# Design review: a minibinder for a Thermococcus toprim domain-containing protein

The target was a toprim domain-containing protein from Thermococcus sp.

Target sequence: MYAENYKRFLELIDEVREFEGAIVVEGPRDEVALRNLGVRVEIIRLSRLPLSETALIASSFGNVMILTDFDSAGEELAGKLLRYLEGFPCRVDSKTRRELRRIVKKDIKGVEDLYRLYLKTASVSDPQWRGYNEAKKDRASPHFS

Starting binder sequence: SLREIAAEARAEVLRALREGKTRRAELAEAFLRIVERVAPGVEAGTPDGELTPEDLHTLYDLFQEGKAEGSRRLQKLIQRFVKVMVLRARQ

A model of the two together, with the target as the first chain:
């Protein structure tokens, strides 16, 4: 990731962390990554359910963020899910994923890697983050999946 | 709460019938049957209070048919019910 995008990356992570509603991800490792980033809202994992029924569930939360992986398969899933969600009375954030993909796709393929990339980016970009990481090293690691 | 959702669904059945909206009444009644079936299990904390994949498929269809019938109230009730059930399953 280019250094000029570090600030924007951290801002996008803050938007994900502060999102009010439900966030749709592909799998359980993605959920773990988002929880490690401090996401507290409902996280809906894609499952064997049809996307139509997944959209019903997600829409019931009123605001939905689509966070499928950044590869071509994840982009296709995001497009399909967005089309279903448009049939429900909910607000959909599809732009946060698109902005994340633009700046991180050279570094990572998926949401499961966002926490690791965040720690790396924050430690380089913010001297205050170094102090925070030093304090956190004295505790049980919450960073494994 | 599920009690409130069931009461509102019953009110929607009666309202739709008074307005001559027979299809809306049928859809609201089909929804009510699902709510009434799971409510005892939800209250008791048993597996009978869980939505099956078939239930979710039916709820999706009821939502779409309610939308086609212009039943905004039924759509909102289905969404409230699904949210309650999803949050309960997570706990």
């Amino acid at each position: 990731m280019y250094a000029e995008n570090y600030k924007r990356f951290l801002e996008l992570i803050d938007e994900v962390r502060e999102f009010e509603g439900a966030i749709v991800v592909e799998g359980p490792r993605d959920e773990v990554a988002l929880r490690n980033l401090g996401v507290r809202v409902e996280i809906i994992r894609l499952s064997r359910l049809p996307l139509s029924e997944t959209a019903l569930i997600a829409s019931s939360f009123g605001n939905v963020m689509i966070l499928t992986d950044f590869d071509s398969a994840g982009e296709e899933l995001a497009g399909k899910l967005l089309r279903y969600l448009e049939g429900f009375p909910c607000r959909v954030d599809s732009k946060t994923r698109r902005e994340l993909r633009r700046i991180v796709k050279k570094d990572i393929k998926g949401v499961e890697d966002l926490y690791r990339l965040y720690l790396k980016t924050a430690s380089v970009s913010d001297p205050q983050w170094r102090g925070y990481n030093e304090a956190k090293k004295d505790r049980a690691s919450p960073h494994f999946s | 709460s599920l009690r409130e959702i069931a009461a509102e669904a019953r009110a929607e059945v009666l309202r739709a019938l008074r307005e001559g909206k027979t299809r809306r009444a049928e859809l609201a009644e089909a929804f009510l049957r699902i709510v009434e079936r799971v409510a005892p299990g939800v209250e008791a904390g048993t597996p009978d209070g869980e939505l099956t994949p078939e239930d979710l498929h039916t709820l999706y269809d009821l939502f779409q048919e309610g939308k086609a019938e212009g039943s905004r109230r039924l759509q909102k009730l289905i969404q409230r019910f699904v949210k309650v059930m999803v949050l309960r399953a997570r706990q």

All structures and binding effects described here were computed, and none was measured.

## Helices 3 and 4 against target L56, I57 and F61

The mutant Y60S+V82N was predicted to bind far more loosely than the starting design, which remained the current lead. Binder Y60 on helix 3 had rested against target S52, E53, L56 and F88, and binder V82 on helix 4 against target L56, I57 and S60. The mutant could not be placed reliably. Small polar side chains probably covered this partly nonpolar surface poorly, though neither mutation was tested alone.

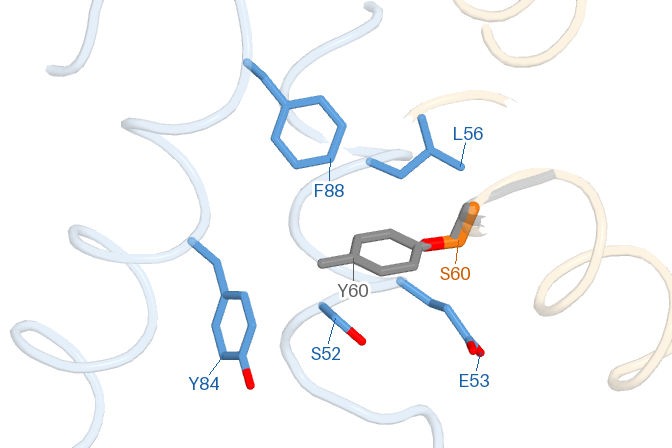
Y60S overlaid on the lead's pose near target S52, E53, L56 and F88, with the old side chain gray, the new one orange and target residues blue. Dashes in these pictures mark polar contacts in a single prediction; the text goes by what most predictions agree on, which may be fewer bonds.

Had K83M+L87M gone ahead, the current lead would have been the better predicted binder by far. Both helix 4 methionines still lay against target F61, but binder position 83 lost its contact with target S60. That small change did not readily explain so large a drop, and losing the lysine's charge may also have mattered.

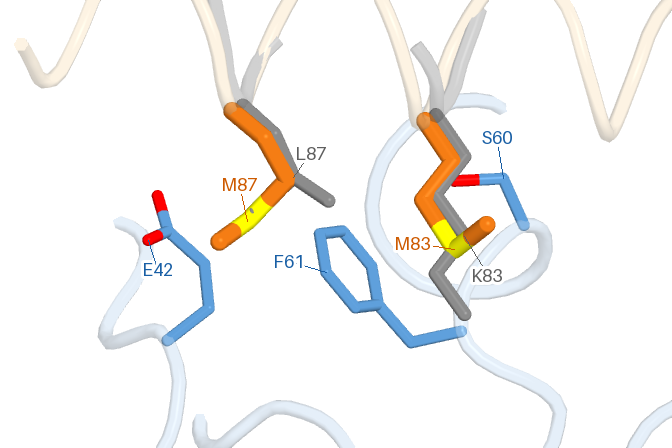
K83M+L87M beside target E42, S60 and F61.

Relative to the current lead, V82H+R90K seemed to strongly disfavor modelled complex formation. Binder R90 on helix 4 had formed a salt bridge with target E42 and a hydrogen bond to the backbone of target I43. No dependable pose emerged to show whether lysine could substitute. It kept the charge, while histidine may have been too bulky and polar for the valine's site.

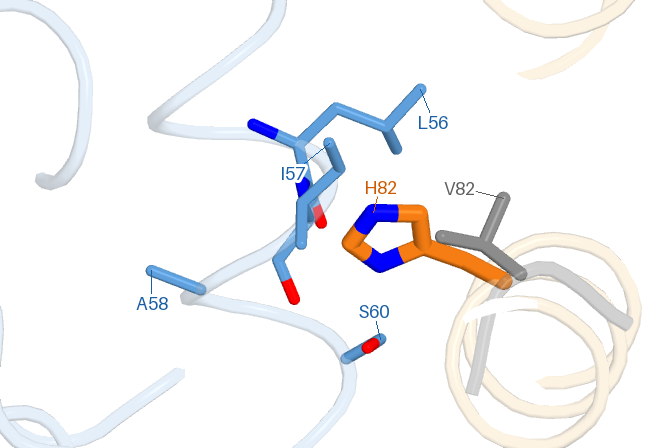
V82H overlaid on the lead's pose, with target L56, I57, A58 and S60.

For K83S+V86P, the computed binding verdict was strongly unfavorable. Binder K83 had lain across target S60 and F61, and binder V86 against target I57 and F61, but the mutant's placement was uncertain. Serine offers little reach, and proline lacks the backbone hydrogen-bond donor that a helix uses, so helix 4 may have been distorted.

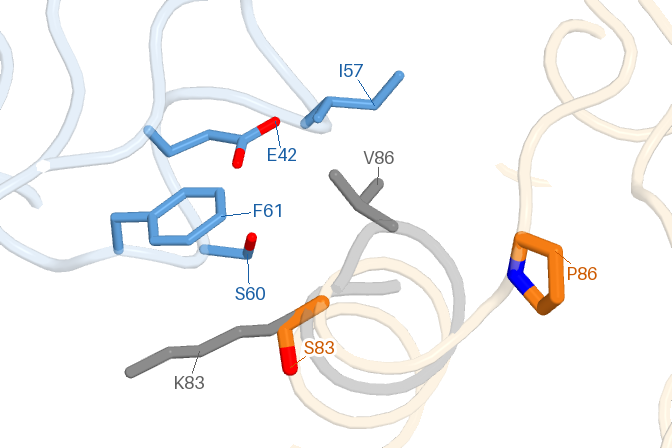
K83S+V86P near target E42, I57, S60 and F61.

L56F+K83I greatly weakened predicted binding. On helix 3, binder F56 kept the leucine's contacts with target L49 and I57 and added target E53, while binder I83 still met target S60 and F61. The contacts did not account for the loss, although this was another mutant that gave up the binder's K83.

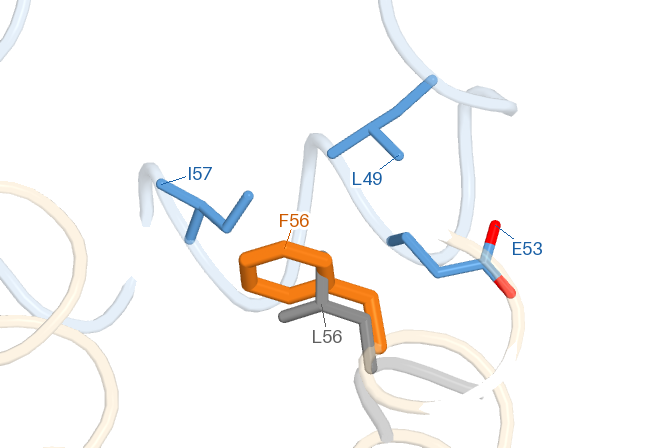
L56F beside target L49, E53 and I57.

With L59A+V82T, the binder was expected to hold the target far more loosely. Binder position 59 on helix 3 only grazed target L56, before and after. Binder T82 kept target I57 but lost target L56 and S60. Nearby, binder I78 settled against target L56, and binder Q79 stopped packing against target S60. Threonine resembles valine in shape, so its hydroxyl may have been unwelcome here, though the smaller alanine could also have loosened the binder's own packing.

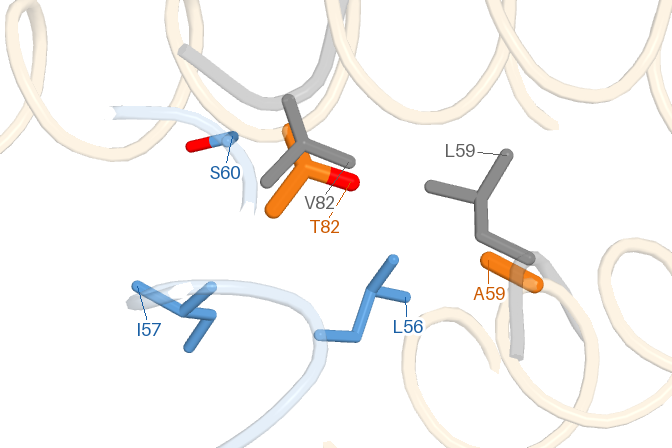
L59A+V82T near target L56, I57 and S60.

## The margins near target E42, L49 and F88

Adopting L87H+R90N would have meant a much poorer predicted binder than the current lead. Binder H87 only skimmed target F61, where leucine had packed. Binder N90 hydrogen-bonded to target E42 but gave up the salt bridge and the bond to the target I43 backbone. It also removed a positive charge from beside target R45, but any relief from repulsion was apparently too small to compensate.

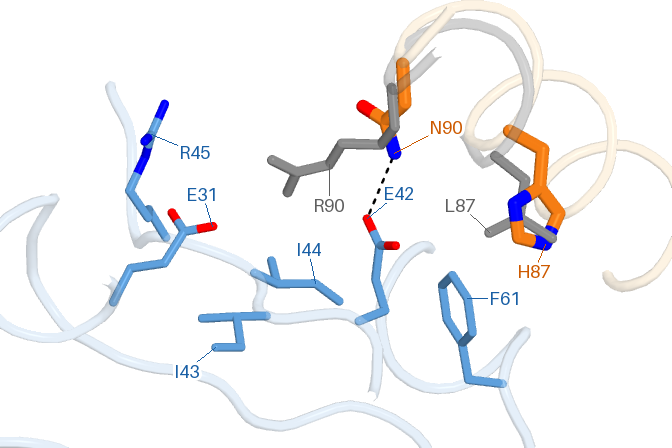
L87H+R90N with target E42, I43, R45 and F61.

Against the current lead, L56I+I78D appeared in the prediction to disfavor complex formation heavily. Binder L56 had contacted target L49 and I57, while binder I78 on helix 4 had just brushed target L56. The mutant had no trustworthy bound arrangement. Placing a charged aspartate near a nonpolar target side chain was a plausible cost, but this pair could not separate the mutations.

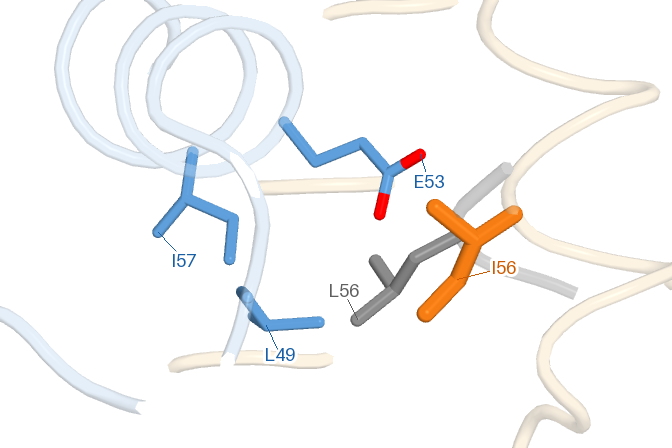
L56I overlaid on the lead's pose, with target L49, E53 and I57.

For Q64M+V84A, the computed binding verdict was favorable. Binder Q64 on helix 3 had hardly reached target F88, whereas M64 packed against it. Binder position 84 on helix 4 had no persistent target contact in either form, and binder Q79 lost its hydrogen bond to target S59. A flexible, nonpolar methionine suits an aromatic ring and was the likelier source of the gain, although alanine may have steadied its helix. Both mutations were carried forward in the new lead.

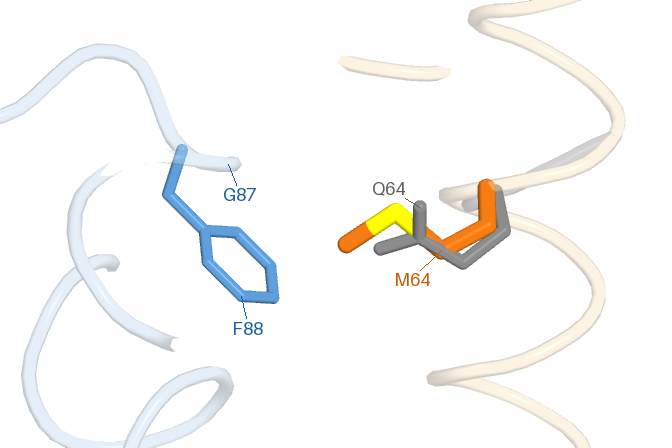
Q64M beside target G87 and F88.

L17R+L56I improved predicted binding. Binder position 17 on helix 1 made no lasting target contact, and binder I56 met target L49, E53 and I57, as leucine had in the current lead. Elsewhere, binder F63 gained contact with target L56 as binder V82 lost it, binder Q79 regained its hydrogen bond to target S59, and binder R90 came near the like-charged target R35. The helices may have seated a little differently, but neither mutation could be credited alone. The result also made I78D the likelier cause of the earlier L56I+I78D loss. This mutant became the current lead.

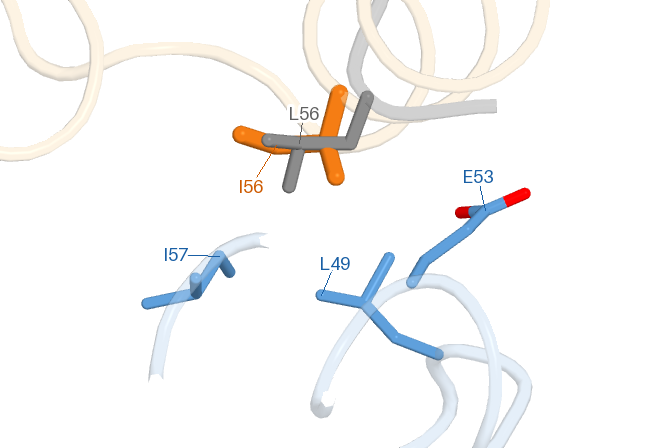
L56I beside target L49, E53 and I57.

## The surface from target E53 to G87 and F88

The mutant Y60L+L87W was predicted to bind much more loosely than the current lead. Binder L60 still reached target S52, E53, L56 and F88, but binder W87 did not keep the leucine's contact with target F61. Packing also disappeared between binder I56 and target L49, binder H57 and target E53, and binder V86 and target E42. Either the missing tyrosine ring or the bulky tryptophan may have shifted the fit.

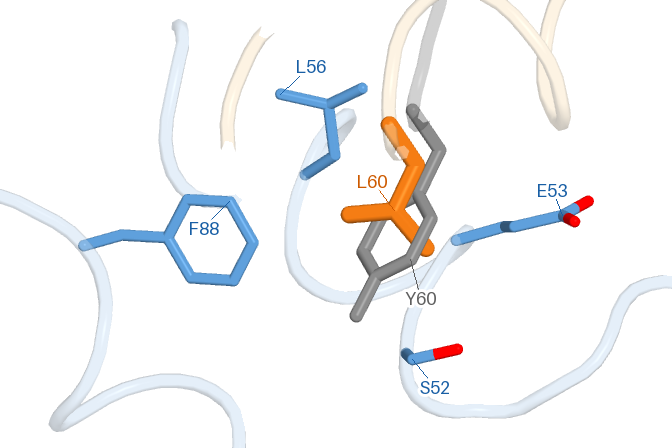
Y60L among target S52, E53, L56 and F88.

Had P40A+K67R gone ahead, the current lead would have been roughly matched in predicted binding. Binder position 40 on helix 2 had no stable contact with the target. On helix 3, binder R67 hydrogen-bonded to the backbone of target G87 just as lysine had, suggesting that either donor served. Neither mutation was kept.

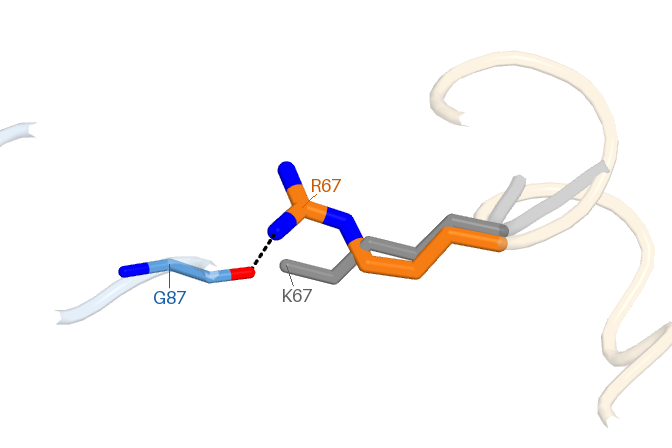
K67R beside target G87.

Relative to the current lead, V82Q+K83T seemed to sharply disfavor the modelled complex. Binder V82 had sat against target I57 and S60, and binder K83 against target S60 and F61, but the mutant found no convincing placement. As with asparagine, histidine and threonine, a polar replacement for the valine looked ill suited, and shortening the lysine may have added to the cost.

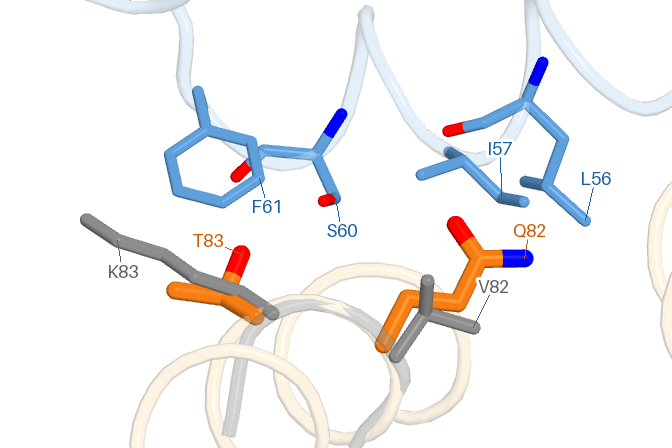
V82Q+K83T overlaid on the lead's pose, with target L56, I57, S60 and F61.

For L59V+L87I, the predicted binding verdict was about neutral, and the lead was unchanged. Binder V59 touched target L56 as lightly as leucine had, while binder I87 lost steady contact with target F61. That contact therefore looked dispensable, and its loss alone was unlikely to explain the earlier drops involving binder position 87.

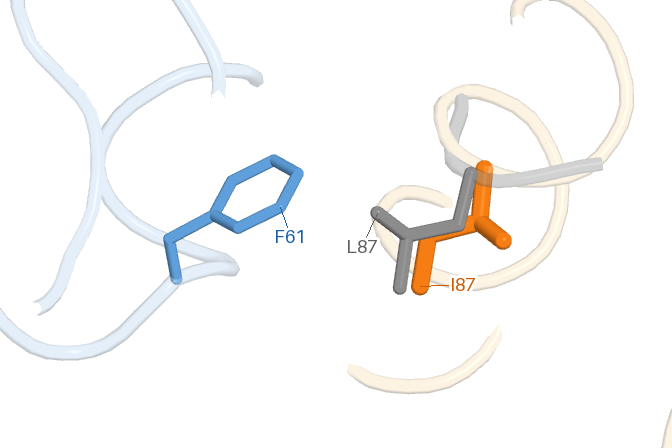
L87I with target F61.

Y60N+V82G severely weakened computed binding. In the lead, binder Y60 had spanned target S52, E53, L56 and F88, and binder V82 had covered target I57 and S60. The mutant's position on the target could not be resolved. Both helices lost nonpolar bulk, and glycine may also have made helix 4 less stable.

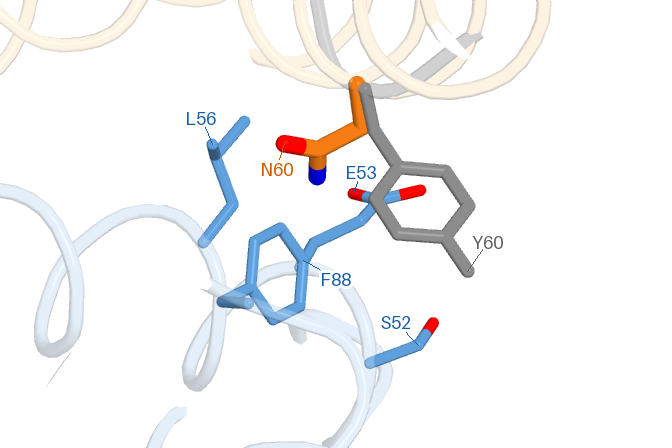
Y60N overlaid on the lead's pose, with target S52, E53, L56 and F88.

## Around target S59 and the F88–P89 loop

With F63M+Q79K, the binder was expected to bind more loosely. Binder M63 on helix 3 retained the phenylalanine's contacts with target L56 and F88. On helix 4, binder K79 stayed against target S60 but traded the hydrogen bond to target S59 and packing against target P89 for a bond to that proline's backbone. Binder V86 also lost target E42. Glutamine's amide may have fitted better than a charged amine, or the aromatic ring may have been missed.

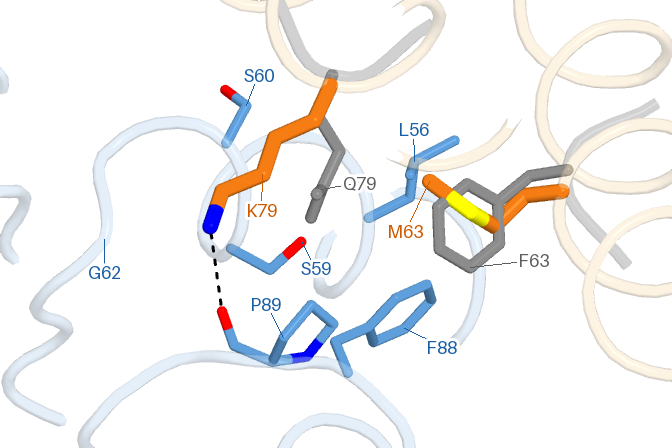
F63M+Q79K near target L56, S59, S60, F88 and P89.

If I56H+Q79N had been adopted, the current lead would have been the better predicted binder. Binder H56 kept target L49 and I57, but both it and binder H57 stopped packing against target E53. Binder N79 met target S60 without reaching target S59 or P89, plausibly because asparagine is a carbon shorter than glutamine. New contacts from binder F63 to target P89 and binder I78 to target L56 did not make up the difference.

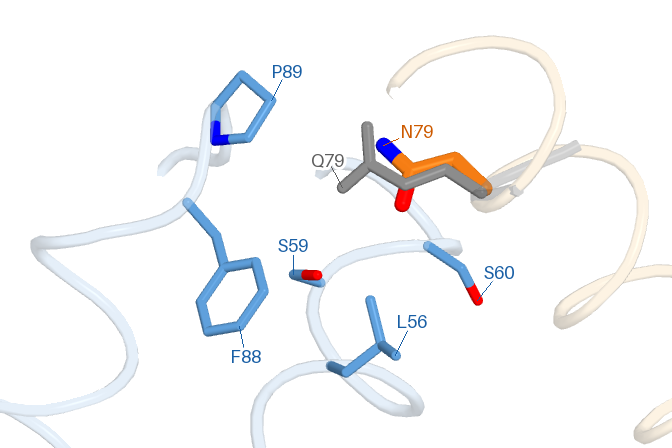
Q79N near target L56, S59, S60, F88 and P89.

Compared with the current lead, Y60V+R90Y appeared to strongly disfavor predicted complex formation. Binder V60 kept target S52, E53 and L56 but fell short of target F88, and binder Y90 lay against target E42 without a salt bridge. Binder H57 also lost its packing with target E53. Binder F63 gained target P89, and binder I78 and V82 gained target L56, but these additions apparently could not replace the aromatic contact, the charge pair or both.

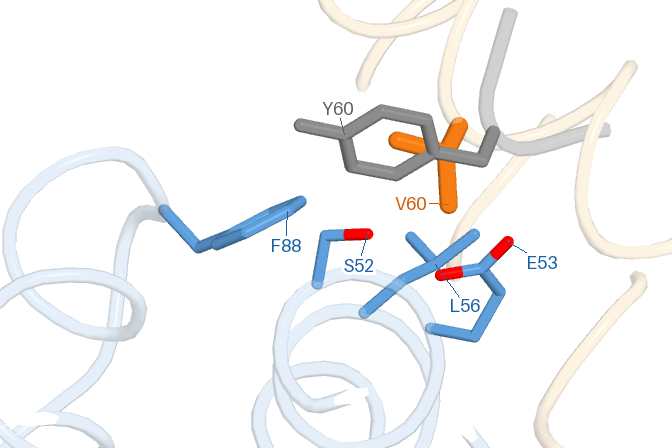
Y60V among target S52, E53, L56 and F88.

## The whole interface

The best design overall was L17R+L56I+Q64M+V84A. It was predicted to bind better than the starting design, and its interface was modelled with confidence.

Final binder sequence: SLREIAAEARAEVLRARREGKTRRAELAEAFLRIVERVAPGVEAGTPDGELTPEDIHTLYDLFMEGKAEGSRRLQKLIQRFVKAMVLRARQ

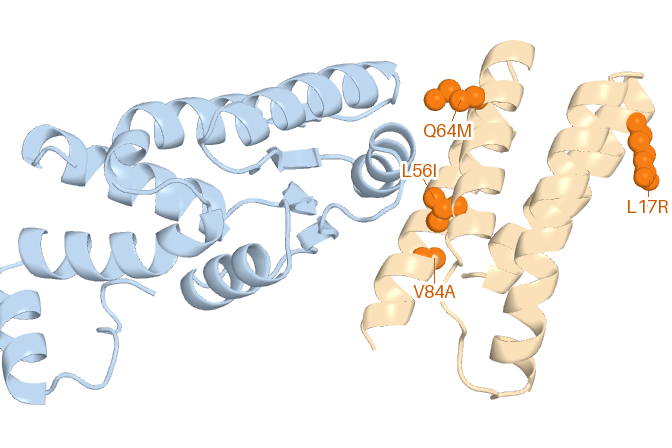
The final complex, with the target pale blue, the binder pale orange and side chains that differ from the start as orange spheres.

The predictions favored a binder that covered target L56, I57, F61 and F88 with nonpolar side chains from helices 3 and 4, flanked by polar contacts. Because mutations always came in pairs, each positional preference remained an inference.

On binder helix 3, they favored tyrosine at 60 to span target S52, E53, L56 and F88, with phenylalanine at 63 and methionine at 64 also meeting target F88. Isoleucine suited binder position 56, beside the hydrogen bond from binder H57 to target E53. Either lysine or arginine at binder position 67 served the target G87 backbone.

On binder helix 4, they favored valines at 82 and 86, glutamine at 79 to reach target S59 and P89, lysine at 83 along target S60 and F61, and arginine at 90 to pair with target E42. Binder positions 59 and 87 tolerated conservative aliphatic swaps.

Within the binder, the predictions argued against polar residues or glycine at 82, smaller nonaromatic residues at 60, aspartate at 78, proline at 86, and replacing K83 or R90.